User: The target is a DUF427 domain-containing protein from Streptomyces.

Target sequence: MESRNRPHRTEAATTRSGTGTEPRWMPRPDGGRPDGRACAHTRTPFPEPAPLSEVCLPCAARGRHQIGLRHCLTCGHVGCSDSSPGAHASAHFEDSGHPVVRSLAPGEEWAWCYADQVYLDPSPGGRPAPAASLEPESVWDYPRPPALREDGRVVRVECAGHVVAETRQAVQVLETSHPPVFYVPPSDVATDLLRPAATAPTWCEWKGEATYWDVLVEDDRRSSAAWSYPAPAPGYERIAGFLAFYPGRMDCCTVGDQVVGAQRGDFYGGWITAEVRGPFKGAPGTGMW

Starting minibinder: MDEWEKFFEIFNLNEREQEYFKEQFSSVEDFIEEFSYDDDYDVLLTSRSGDQYAWEDGEFIQL

Reply: All structures and binding effects here come from computed models of the complex, not from measurements.

User: What does L44Y+T46D do to the binder?

Reply: Predicted affinity decreases, so the starting design stays. In the binder's first strand, L44 and T46 form backbone hydrogen bonds with target G282 and F280, respectively. The mutant cannot be placed reliably, so its contacts offer no explanation, and neither replacement can be blamed alone.

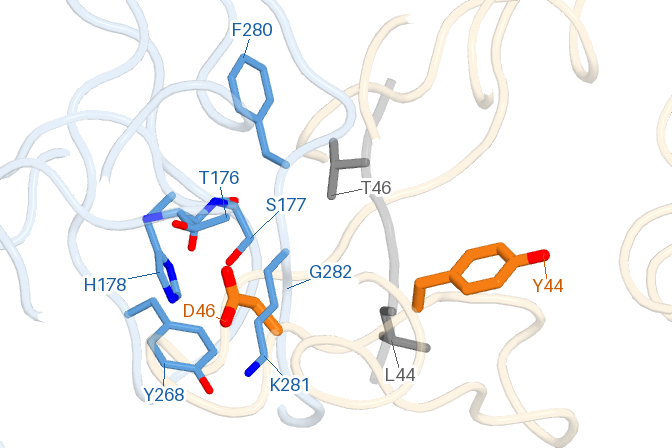
L44Y+T46D is overlaid on the earlier pose near target F280, K281 and G282, with old side chains gray, new ones orange and target residues blue. Each close-up shows one of several predicted models, with close polar atoms joined by dashes; the discussion ignores those that don't recur across predictions.

User: What about F35Q?

Reply: Predicted affinity increases, making this the best design so far. In the binder's third helix, F35 lies against target W140, R144, T176 and S177. Glutamine keeps only the W140 contact and the backbone hydrogen bond to target K281. A slimmer, more flexible side chain may fit here more easily than the ring.

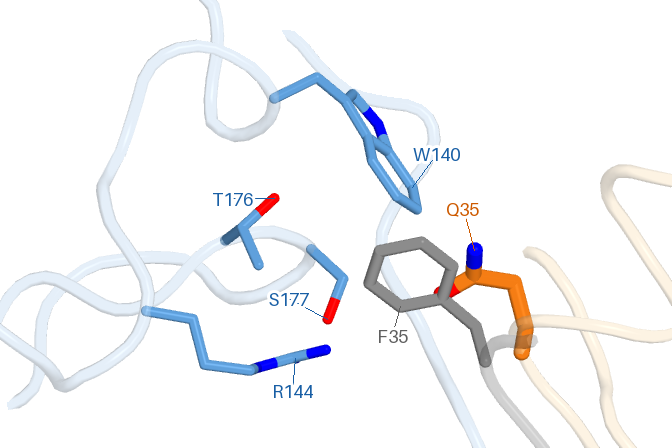
F35Q is shown beside target W140, R144, T176 and S177.

User: And T46V+S47N?

Reply: Predicted affinity is about the same, and neither first-strand replacement is kept. Valine preserves threonine's contact with target R264 and backbone bond to F280, and adds packing against F280. Binder residue 47 only grazes the target either way. The binder shifts, bringing its F21 against target P279 but its R48 near the similarly charged target R277, so gains and costs may cancel.

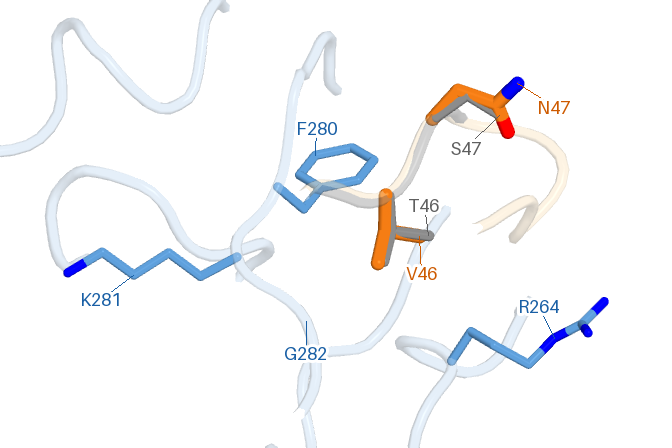
T46V+S47N appears near target R264 and F280, with the old binder overlaid on the new pose.

User: How does T46S fare?

Reply: It increases predicted affinity and is carried forward. Serine retains the backbone bond to target F280 while giving up threonine's packing on R264. The contacts don't explain the gain, though a small, unbranched side chain might let the strands pair more comfortably.

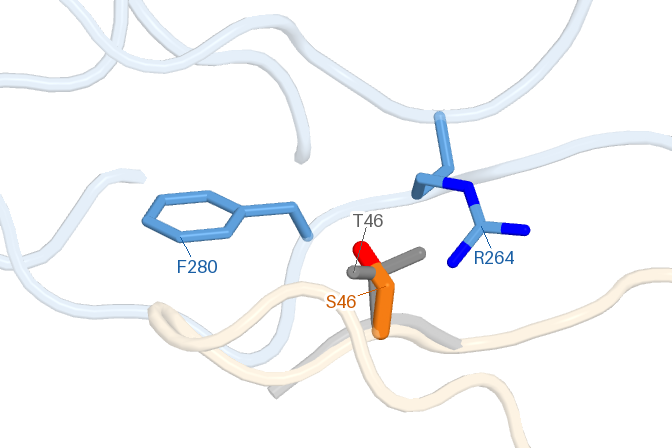
T46S is shown with target R264 and F280.

User: What happens with Q24N?

Reply: Predicted affinity hardly changes, so Q24 stays. Neither amide at this position in the binder's second helix makes a lasting contact with the target.

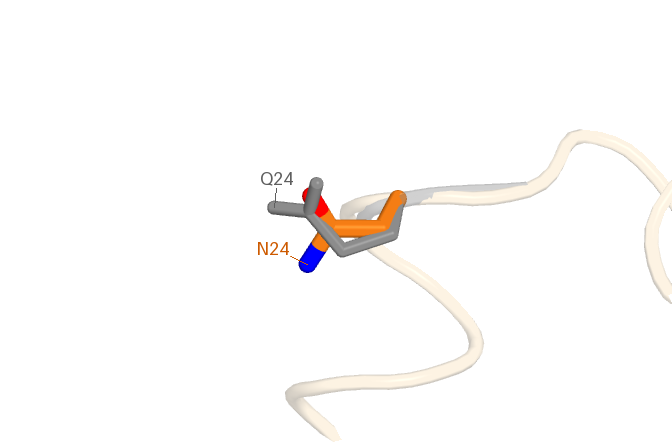
Q24N is shown with no target residue near enough to draw.

User: What about Y37E+R48E?

Reply: Predicted affinity increases, and both replacements are kept. In a binder loop, R48 hydrogen-bonds to the backbone of target T273 and V276 and touches A274. Glutamate instead rests against target R277 and F280, forms a salt bridge with R277 and hydrogen-bonds to the G278 backbone. Binder residue 37, in the third helix, has no stable contact before or after. An acid beside target R277 is a plausible reason for the gain, but no mutant isolates it.

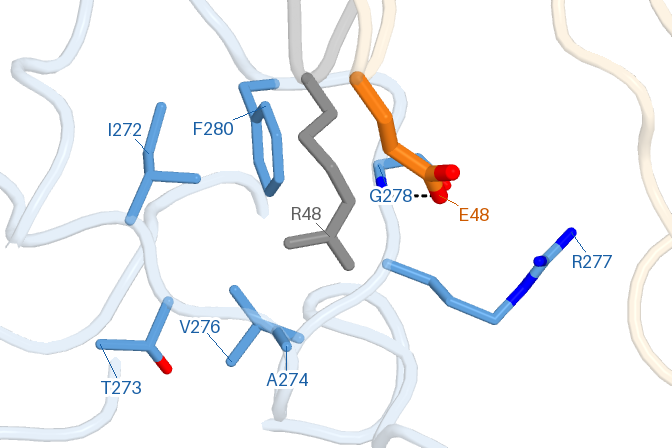
R48E is shown among target T273, V276, R277, G278 and F280.

User: And Q24N+L44S?

Reply: This mutant increases predicted affinity and becomes the best design so far. Serine keeps leucine's backbone bond to target G282 and contact with A283, loses P284, and adds a hydrogen bond to the A283 backbone. As the pose shifts, binder Q52 also bonds to that backbone, and binder L63 reaches target P284. Since Q24N made little difference alone and still lacks a steady contact, L44S probably drives the gain, its small polar side chain suiting the target loop's backbone.

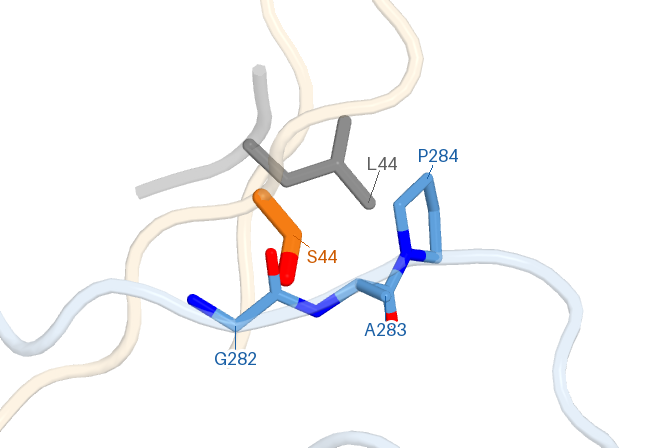
L44S is shown beside target G282, A283 and P284.

User: What does S44V+E48R do?

Reply: Predicted affinity decreases sharply, and the mutant is dropped. Valine packs along target G282 to P284 but loses serine's hydrogen bond to A283. Arginine returns to the backbone of target T273 and V276, abandoning R277, G278 and F280. The binder also moves, taking its L63 off target P284. Both replacements may contribute.

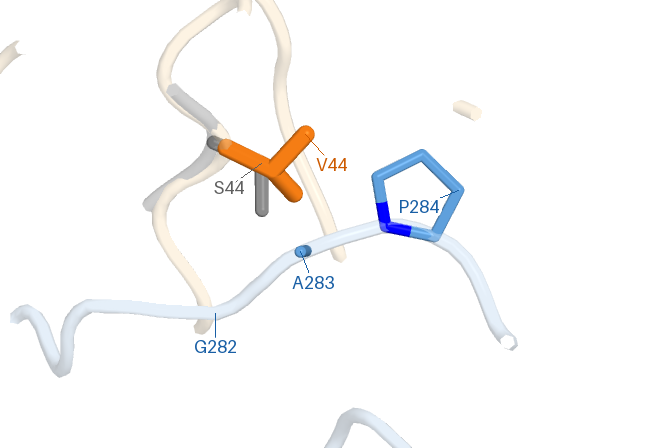
S44V appears against target G282, A283 and P284.

User: How about L13I+D42L?

Reply: There is a large decrease in predicted affinity, so neither is kept. Both binder loop residues originally just brush the target. In a shifted pose, isoleucine presses on target P279 and leucine on P284, while binder E48 gains a salt bridge with target R277. These added contacts don't account for the loss.

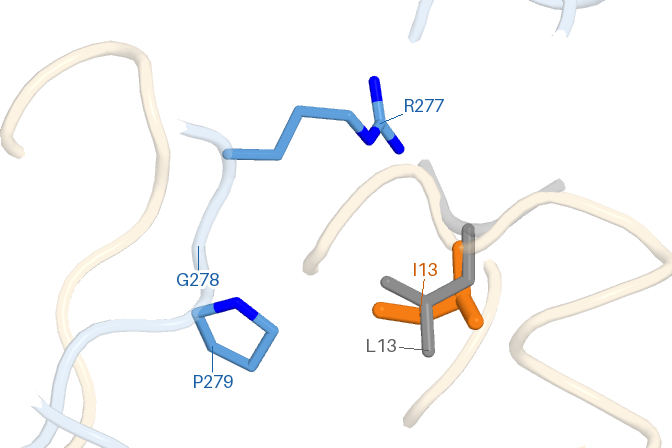
L13I is shown near target R277, G278 and P279.

User: And N12E+S44V?

Reply: Predicted affinity decreases, leaving the best design so far unchanged. Binder loop residue 12 keeps its backbone bond to target R277. Valine again loses the hydrogen bond to target A283, and the pose shifts, breaking binder Q52's bond to A283 and binder L63's contact with target P284. New salt bridges from binder D38 and D39 to target R144 and K281 apparently don't compensate. Both mutants containing S44V fare worse, which suggests serine matters, though neither isolates it.

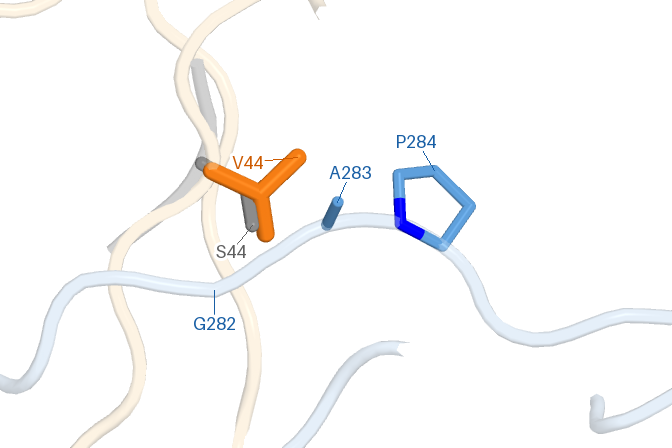
S44V is drawn with target G282, A283 and P284.

User: What happens with F8V+D42M?

Reply: The pair decreases predicted affinity and is discarded. Binder residue 8, in the first helix, has no persistent target contact either way. Methionine lies against target P284, which aspartate only skimmed, while binder L63 loses that contact. Binder L13 and E17 gain contacts with target P279 and S138, respectively. Methionine may displace L63, or losing F8 may loosen the binder's fold.

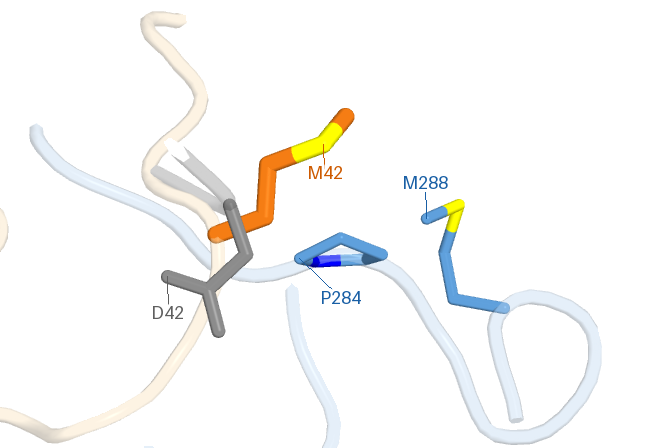
D42M is shown near target P284 and M288.

User: What about E34F?

Reply: Predicted affinity decreases, so E34 stays. This third-helix glutamate has no steady target contact in the best design so far, and phenylalanine scarcely reaches target P7. Binder Q35 and D39 gain polar contacts with target K281, so the contacts leave the decrease unexplained.

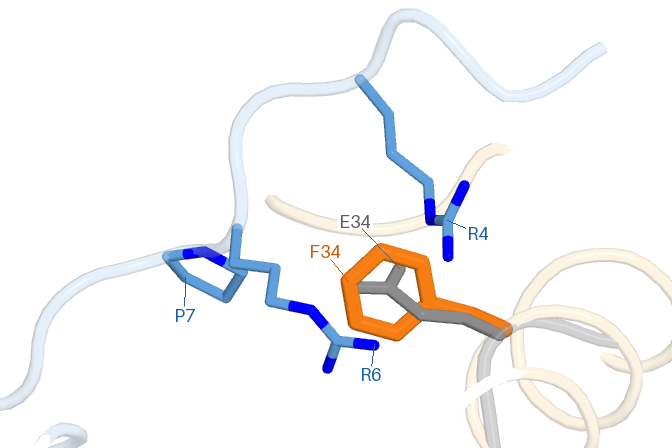
E34F is shown with target R4, R6 and P7.

User: How does F31L+Q35L fare?

Reply: Predicted affinity increases, and both third-helix replacements are carried forward. Each leucine maintains its predecessor's contact with target W140. Binder L35 also keeps the backbone bond to target K281 and now packs against that residue. Leucines plausibly suit the tryptophan ring and the lysine's hydrocarbon stem, although their separate contributions are unknown.

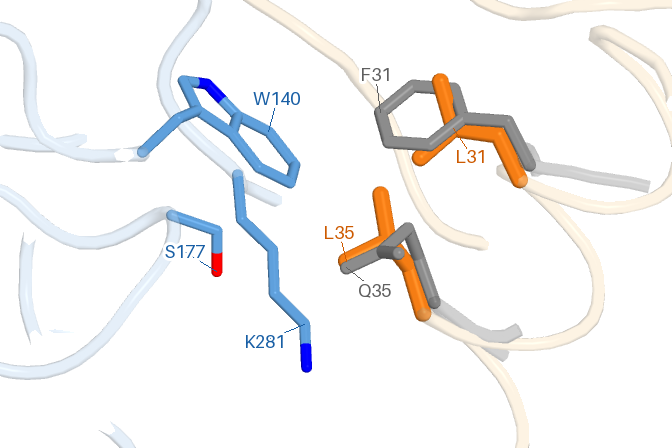
F31L+Q35L is shown beside target W140, S177 and K281.

User: And Y41V?

Reply: Predicted affinity holds about level, and Y41 is retained. Either side chain in this binder loop rests on target F267, suggesting the ring is dispensable. Binder D38 gains a salt bridge with target R144, and binder D39 a contact with target Y268, without a net benefit.

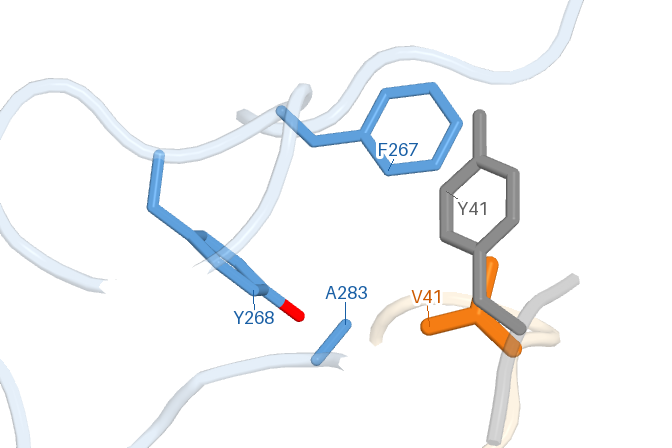
Y41V is shown near target F267, Y268 and A283.

User: Which design is best overall?

Reply: The one carrying Q24N+F31L+F35L+Y37E+L44S+T46S+R48E. Its predicted affinity is far above the starting design's, and its interface is modelled with confidence.

Final sequence: MDEWEKFFEIFNLNEREQEYFKENFSSVEDLIEELSEDDDYDVSLSSESGDQYAWEDGEFIQL

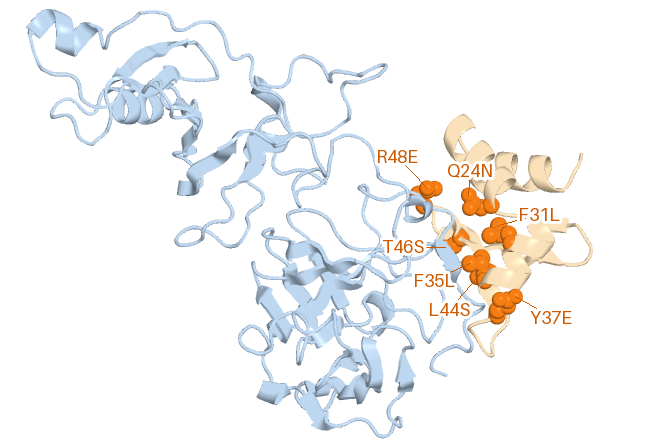
The whole final complex shows the target in pale blue and the binder in pale orange, with side chains that differ from the start as orange spheres.

User: What does this target want from a binder?

Reply: The predictions favor nonpolar cover for target W140, from binder Y20, F21, F25, L31 and L35, and for target P279, from binder F7, F11, F21 and L45. They favor a strand paired with target F280 and G282, with small, polar serines at binder positions 44 and 46. Binder acids E17 and E48 suit target R277, while binder R16 and D39 pair with target D141 and K281. Tyrosine or valine serves at binder position 41, against target F267. Many of these positions are never varied, so their roles rest on modelled contacts alone.

The predictions disfavor phenylalanine at binder positions 34 and 35. Less certainly, because the evidence comes from paired replacements, they also disfavor arginine at 48, aspartate at 46 and larger hydrophobic side chains at 42 and 44. Extra contacts alone do not reliably increase predicted affinity.